Biochemist: The target is a tRNA-binding protein from Actinomycetota: MELLPDVDPDSFFAVDMRVGRVEAVEAFPEARKPAWKLTVDFGPEVGVRRTSAQVTNYAPEALVGSLVVGAMNLGARRIAGFRSEFLILGALAPDSTVHLLEVPEGVERGWRIG

The starting minibinder is: SEKMEKILEIAKDPFFYQANGDEELFKLILENLSPEEVKEIGKEYGPKFLEAYEKLEKNGEEKTYENIEKIIEQ

Predicted starting complex, target first:
């Protein structure tokens, strides 16, 4: 994949990215590709939000309690009948496997990403 | 076709799909692909979508995202 064209830095800062902690993982059998429903706490100002994510390469036990990064202001979208409220971030492998961005312990929910 | 290949790349990208949702993907498919291409994509990425599309086709009804979603939600 070639490098994308330059963008204005203001476009980058317009995306509100936050640290959240996964509270729950639920099955999503209606999904068109294997996916989880995630409930994530982004701290008192943003609150608890839900999303779908194609990260079934992670067991629910590995996800619950972990820190993740979300893009919070892209607008809610409907995915197989589920209202997905944010985009979880990760590295995309060549085989399309998602490797979630890891956040060190000691970072708190609601902190901004830059 | 080149359009079909582009739409498949978007559908395979979990971040693009999750950021845009079903509505944007289905609109791209309906607006840009031939009926044969829609059926081919539907076999792989949307069996409920394919069933709804074929039902609308059989009934002579307009193939819009709204009509497809109405059938899927039944």
């Amino acid at each position: 994949m070639e490098l994308l064209p330059d963008v204005d830095p203001d476009s980058f800062f317009a995306v509100d990215m936050r640290v959240g902690r996964v509270e729950a993982v639920e099955a999503f059998p209606e999904a068109r590709k294997p996916a989880w429903k995630l409930t994530v706490d982004f701290g008192p100002e943003v609150g608890v939000r839900r999303t779908s994510a194609q990260v079934t390469n992670y067991a629910p036990e590995a996800l619950v309690g972990s820190l993740v990064v979300g893009a919070m202001n892209l607008g809610a979208r409907r995915i197989a009948g589920f209202r997905s409220e944010f985009l979880i971030l990760g590295a995309l492998a060549p085989d399309s496997t998602v490797h979630l961005l890891e956040v060190p312990e000691g970072v708190e929910r609601g902190w901004r990403i830059g | 076709s080149e359009k079909m290949e582009k739409i498949l790349e978007i559908a395979k990208d979990p971040f693009f799909y999750q950021a845009n949702g079903d509505e944007e993907l289905f609109k791209l498919i309906l607006e840009n692909l031939s009926p044969e291409e829609v059926k081919e994509i539907g076999k792989e990425y949307g069996p409920k979508f394919l069933e709804a599309y074929e039902k609308l086709e059989k009934n002579g009804e307009e193939k819009t995202y709204e009509n497809i979603e109405k059938i899927i939600e039944q």

Structural biologist: Every structure and outcome here comes from computed predictions of the interface, not from measurements.

Biochemist: The first step is p.Ala11Trp, where the binder's alanine only grazes target Lys33. Does it push affinity up or down?

Structural biologist: Up, in the prediction, so it becomes the baseline. Trp11 lies against target Arg32 and Lys33, and its backbone hydrogen-bonds to Lys33. The broad ring probably suits those long, positively charged side chains.

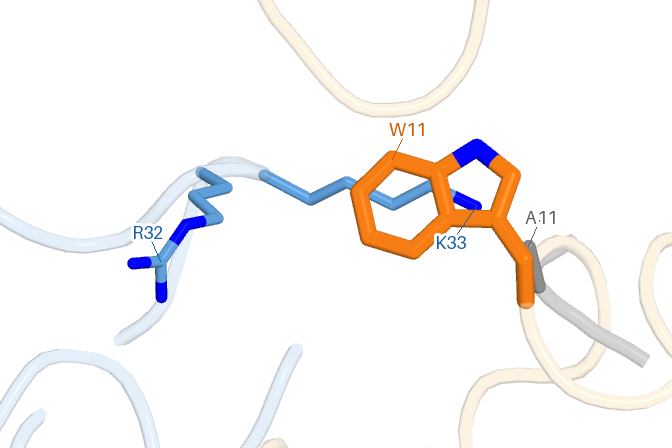
Mutation p.Ala11Trp beside target Arg32 and Lys33, with the old side chain gray, the new one orange and target residues blue. In every panel, a dashed line is a polar contact in that particular model; the discussion ignores those that don't recur across predictions.

Biochemist: I need something at least as good as the baseline. Binder Asp13 brushes target Leu92, and binder Lys48 has no steady contact. Does p.Asp13Asn with p.Lys48Asp clear that bar?

Structural biologist: Yes, it is predicted to surpass it, and both carry forward. Asn13 still only brushes Leu92, while Asp48 forms a salt bridge with target Arg32. Binder Asp22 loses its packing against target Ile79. The charge reversal plausibly helps, but neither mutation is tested alone.

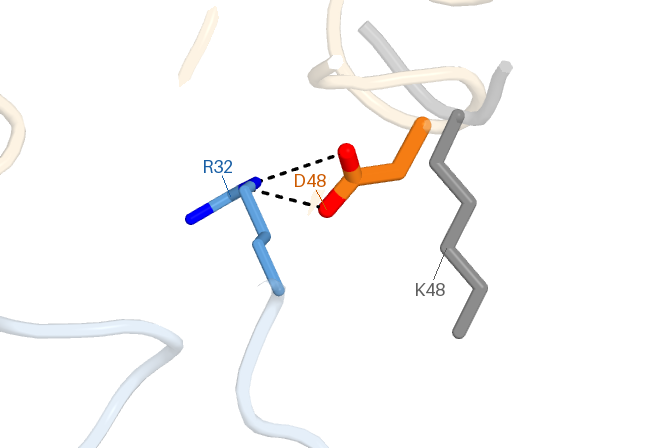
Mutation p.Lys48Asp beside target Arg32.

Biochemist: Binder Pro14 nestles against target Gln54, Leu92 and Val98. Can I order p.Pro14Tyr without worrying about losing binding?

Structural biologist: No, predicted binding drops sharply. No reliable binding arrangement emerges, so I can only infer that tyrosine is too large for proline's niche.

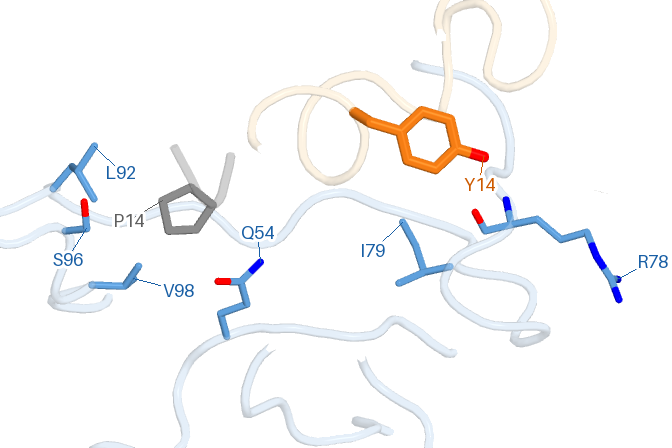
Mutation p.Pro14Tyr laid onto the earlier pose, near target Gln54, Leu92 and Val98.

Biochemist: Now p.Pro14Lys replaces that proline, alongside p.Ala19Phe, where the binder's backbone hydrogen-bonds to target Arg77. Which way does affinity go?

Structural biologist: Far down, by prediction, and the binder cannot be placed with confidence. A charge in a largely nonpolar niche or crowding from phenylalanine could be responsible.

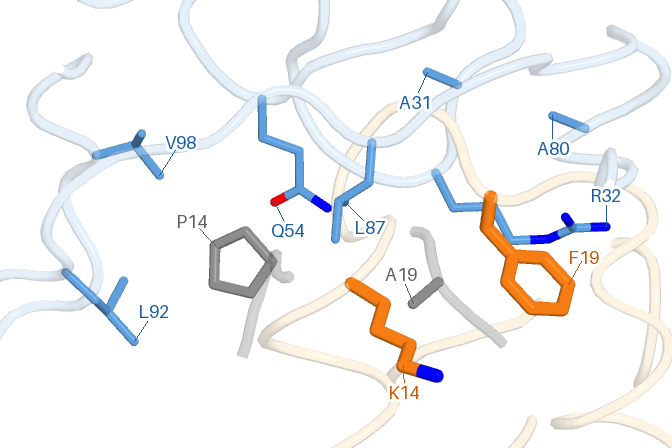
Mutations p.Pro14Lys and p.Ala19Phe laid onto the earlier pose, with target Gln54, Leu87, Leu92 and Val98.

Biochemist: Binder Tyr17 rests on target Ile79. Does p.Tyr17Leu at least match the baseline?

Structural biologist: No, it is predicted to fall short. Leu17 only skims target Gln54 and Ile79, suggesting that it lacks the ring's reach. Added packing by binder Asp22 and Phe26 does not compensate.

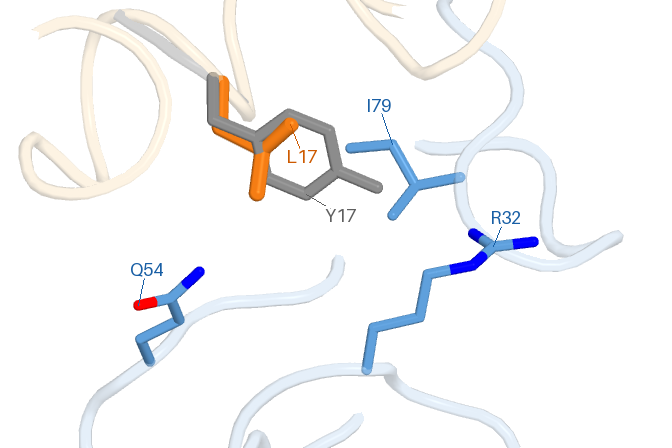
Mutation p.Tyr17Leu with target Arg32, Gln54 and Ile79.

Biochemist: Binder Trp11 leans on target Arg32 and Lys33. Can I safely order the reversal, p.Trp11Ala?

Structural biologist: No, binding is expected to drop. Ala11 makes no lasting contact, although binder Tyr45 now meets target Lys33. That supports a role for the large ring, and Trp11 stays.

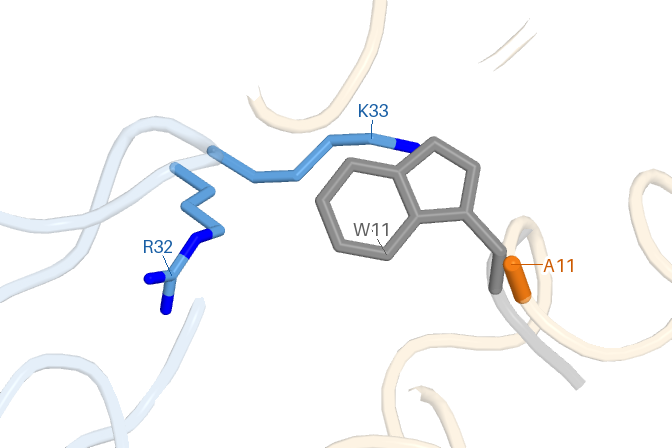
Mutation p.Trp11Ala beside target Arg32 and Lys33.

Biochemist: In the baseline, binder Tyr45 scarcely reaches target Arg32. Does p.Tyr45Ile raise or lower affinity?

Structural biologist: It raises predicted affinity and joins the baseline. Ile45 itself hardly touches Arg32, but binder Asp22 regains its packing on target Ile79, and binder Phe26 on target Arg32. The benefit may be indirect, through how the binder's helices settle together.

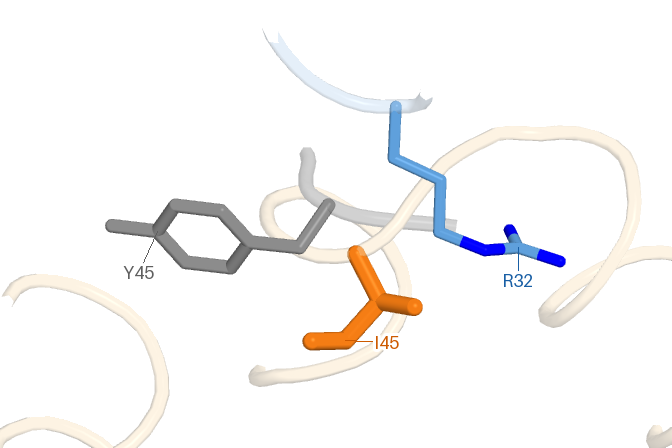
Mutation p.Tyr45Ile beside target Arg32.

Biochemist: This step pairs p.Pro14Lys, in the niche by target Leu92, with p.Phe26Met, replacing that ring against target Arg32. Does it clear the bar?

Structural biologist: No, it falls far short in the prediction, with no trustworthy complex. Both variants containing Lys14 fare badly, which casts suspicion on it, though neither isolates it.

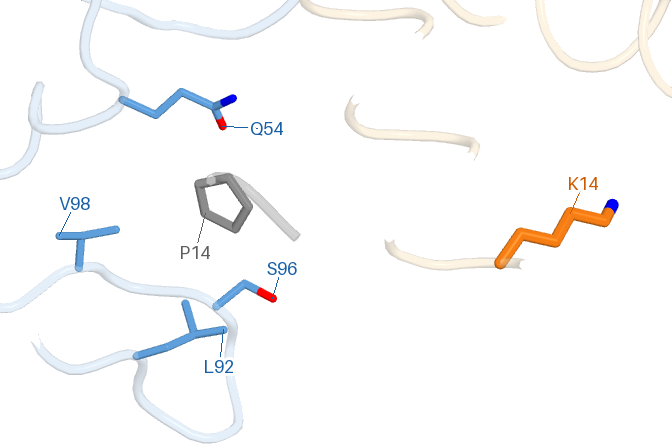
Mutation p.Pro14Lys laid onto the earlier pose, near target Gln54, Leu92, Ser96 and Val98.

Biochemist: Binder Gln18 hydrogen-bonds to target Ser52 and lies against target Ile79. Can I order p.Gln18Glu without losing binding?

Structural biologist: Yes, predicted binding holds steady, though the baseline keeps Gln18. Glu18 preserves both contacts and adds packing against target Leu87. Shape and hydrogen bonding seem to matter more here than charge.

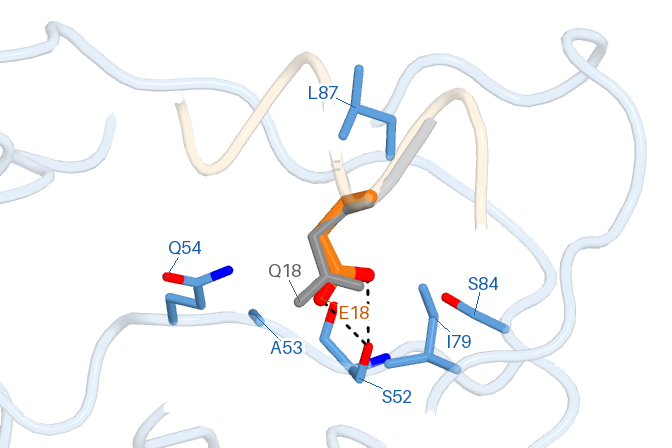
Mutation p.Gln18Glu with target Ser52, Ile79 and Leu87.

Biochemist: What is your opinion of p.Trp11Tyr, changing the ring against target Arg32 and Lys33: up or down?

Structural biologist: Neither direction, the prediction suggests, so Trp11 remains. Tyr11 keeps the packing and backbone bond with Lys33. Target Arg32 loses packing from binder positions 11 and 26 but gains a hydrogen bond from binder Tyr17, perhaps an even trade.

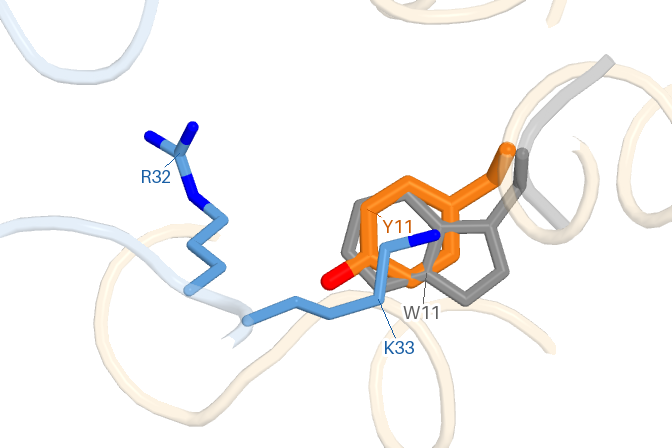
Mutation p.Trp11Tyr beside target Arg32 and Lys33.

Biochemist: Returning to binder Tyr17, which sits on target Ile79, is p.Tyr17Val as good as the baseline?

Structural biologist: No, modelled binding is weaker. Val17 makes only glancing contact with target Gln54 and Ile79, although the backbone of binder Lys12 gains a hydrogen bond to target Ser96. As with leucine, a smaller nonpolar group apparently cannot replace tyrosine.

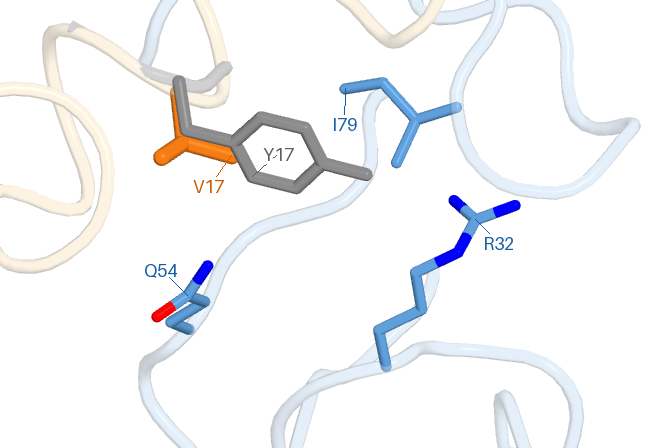
Mutation p.Tyr17Val with target Arg32, Gln54 and Ile79.

Biochemist: Binder Gly21, in a loop, lightly touches target Arg77, Arg78 and Ile79. Is p.Gly21Trp safe to order?

Structural biologist: No, expect a large loss of binding. Trp21 presses on target Arg77 and Ile79, but the binder shifts: its Pro14 leaves target Gln54 and Val98, and its Phe15 leaves target Leu89. The added bulk probably levers these anchors out of place.

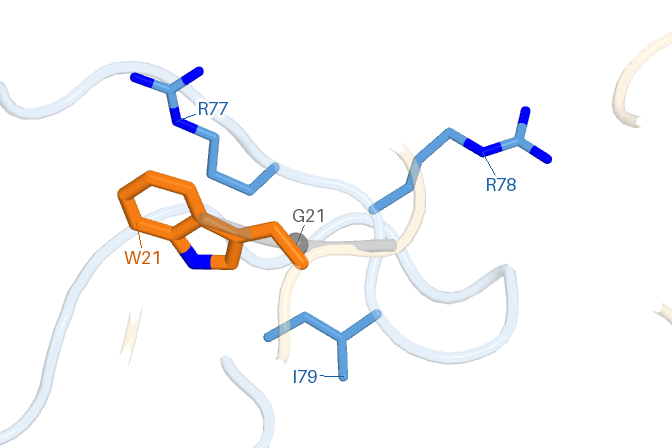
Mutation p.Gly21Trp with target Arg77, Arg78 and Ile79.

Biochemist: Binder Phe15 fits against target Leu89, Gly90, Leu92 and Val98. Does p.Phe15Trp move affinity up or down?

Structural biologist: Down, as computed. Trp15 hydrogen-bonds to the target's Gly90 backbone and contacts Gly90, Ala91 and Leu92, but gives up Leu89 and Val98. The new bond seemingly cannot repay the poorer hydrophobic fit.

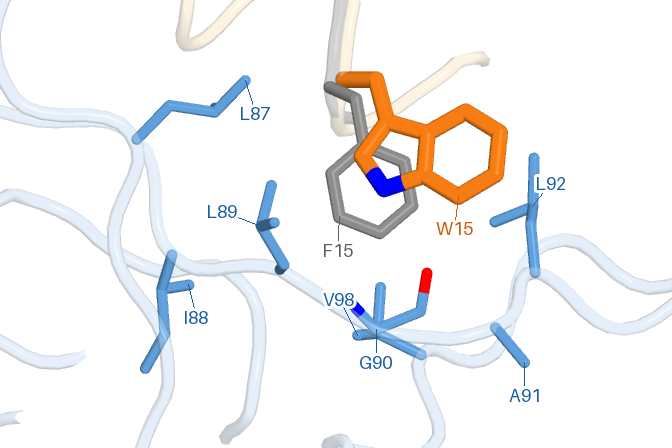
Mutation p.Phe15Trp with target Leu89, Gly90, Ala91, Leu92 and Val98.

Biochemist: Binder Asn20 grazes target Arg77, and binder Gly21 skims target Arg77 through Ile79. Does p.Asn20Tyr with p.Gly21Trp measure up to the baseline?

Structural biologist: No, it is predicted to be far worse, with no dependable placement on the target. Trp21 alone is already very damaging, so the effect of Tyr20 remains unclear.

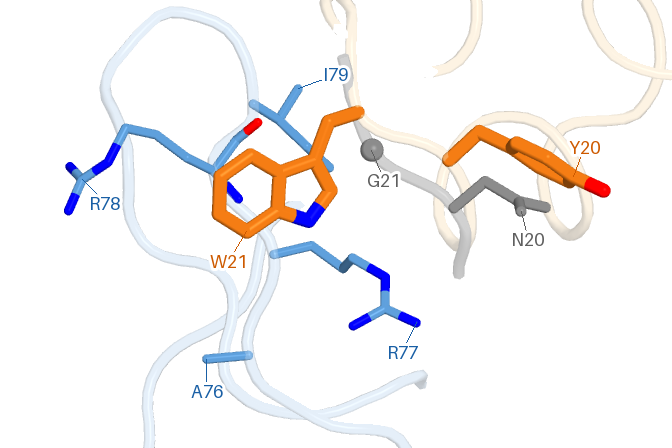
Mutations p.Asn20Tyr and p.Gly21Trp with target Ala76, Arg77, Arg78 and Ile79.

Biochemist: Can I order p.Asn20Gly, removing that side chain at the edge of target Arg77, without worry?

Structural biologist: Yes, binding is expected to hold, though Asn20 stays in the baseline. Gly20 also grazes Arg77, and binder Gln18 gains a hydrogen bond to the target's Ser52 backbone. The asparagine side chain appears to contribute little.

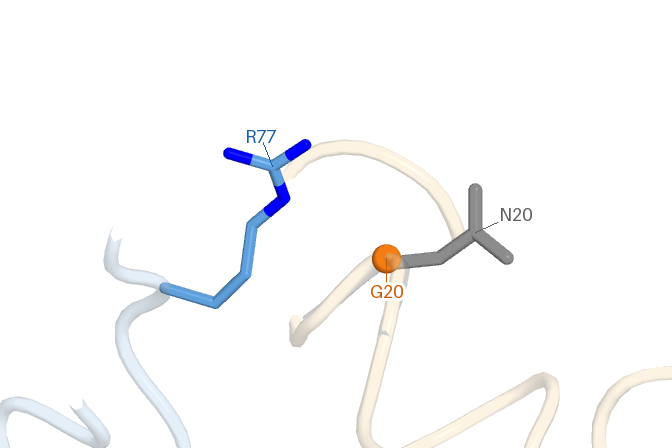
Mutation p.Asn20Gly beside target Arg77.

Biochemist: Binder Phe15 covers the patch around target Leu89 and Leu92, while binder Ala19 bonds through its backbone to target Arg77. Where do p.Phe15Arg and p.Ala19Trp together push affinity?

Structural biologist: Steeply down in the prediction, which yields no convincing complex. Burying a charge among leucines is probably costly, and tryptophan may crowd position 19, but the effects cannot be separated.

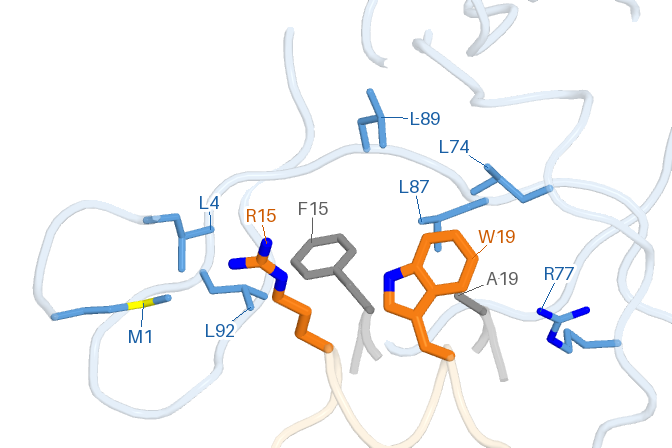
Mutations p.Phe15Arg and p.Ala19Trp with target Arg77, Leu87, Leu89 and Leu92.

Biochemist: Binder Lys12 has only faint contact with target Lys33 and Ser96. Does p.Lys12Ala meet the bar?

Structural biologist: Yes, it is predicted to match the baseline, which stays unchanged. Ala12 has the same faint contacts, suggesting that the lysine side chain is dispensable.

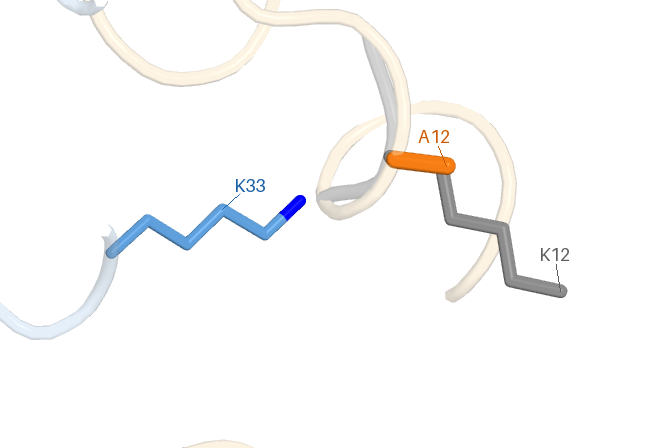
Mutation p.Lys12Ala beside target Lys33.

Biochemist: Which design is best overall?

Structural biologist: The one carrying p.Ala11Trp, p.Asp13Asn, p.Tyr45Ile and p.Lys48Asp. Its interface is confidently predicted and ranks far above the start. Its sequence is: SEKMEKILEIWKNPFFYQANGDEELFKLILENLSPEEVKEIGKEIGPDFLEAYEKLEKNGEEKTYENIEKIIEQ

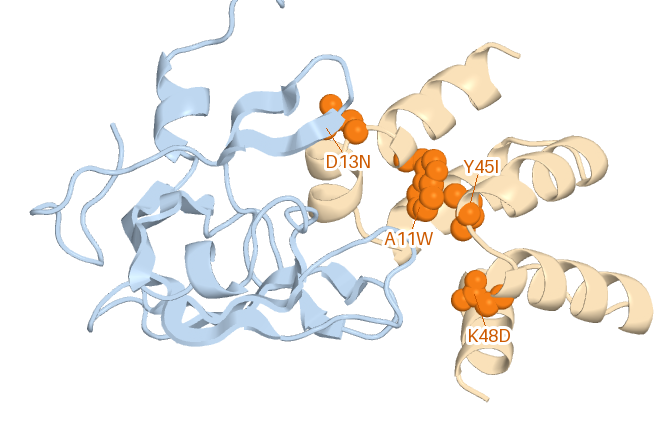
The final complex, with the target pale blue, the binder pale orange and side chains that differ from the start as orange spheres.

Biochemist: So what does this target want from a binder?

Structural biologist: The predictions favor a close nonpolar fit around target Leu92 and Val98, supplied by binder Pro14 and Phe15. They also favor aromatic rings: tryptophan or tyrosine at binder position 11 against target Lys33, and tyrosine at 17 against target Ile79. Binder position 18 takes glutamine or glutamate to hydrogen-bond with target Ser52.

Acidic side chains complement the target's arginines. In the final model, binder Asp22 and Asp48 pair with target Arg32, and binder Glu73 with target Arg78, though no step isolates these bridges. At binder position 45, isoleucine is preferred to tyrosine, probably indirectly.

The predictions argue against bulk or positive charge at binder position 14, tryptophan at 15 or 21, and smaller aliphatic residues at 17. Arginine at 15 and large rings at 19 are also suspect, although, like lysine at 14, they appear only in paired mutations.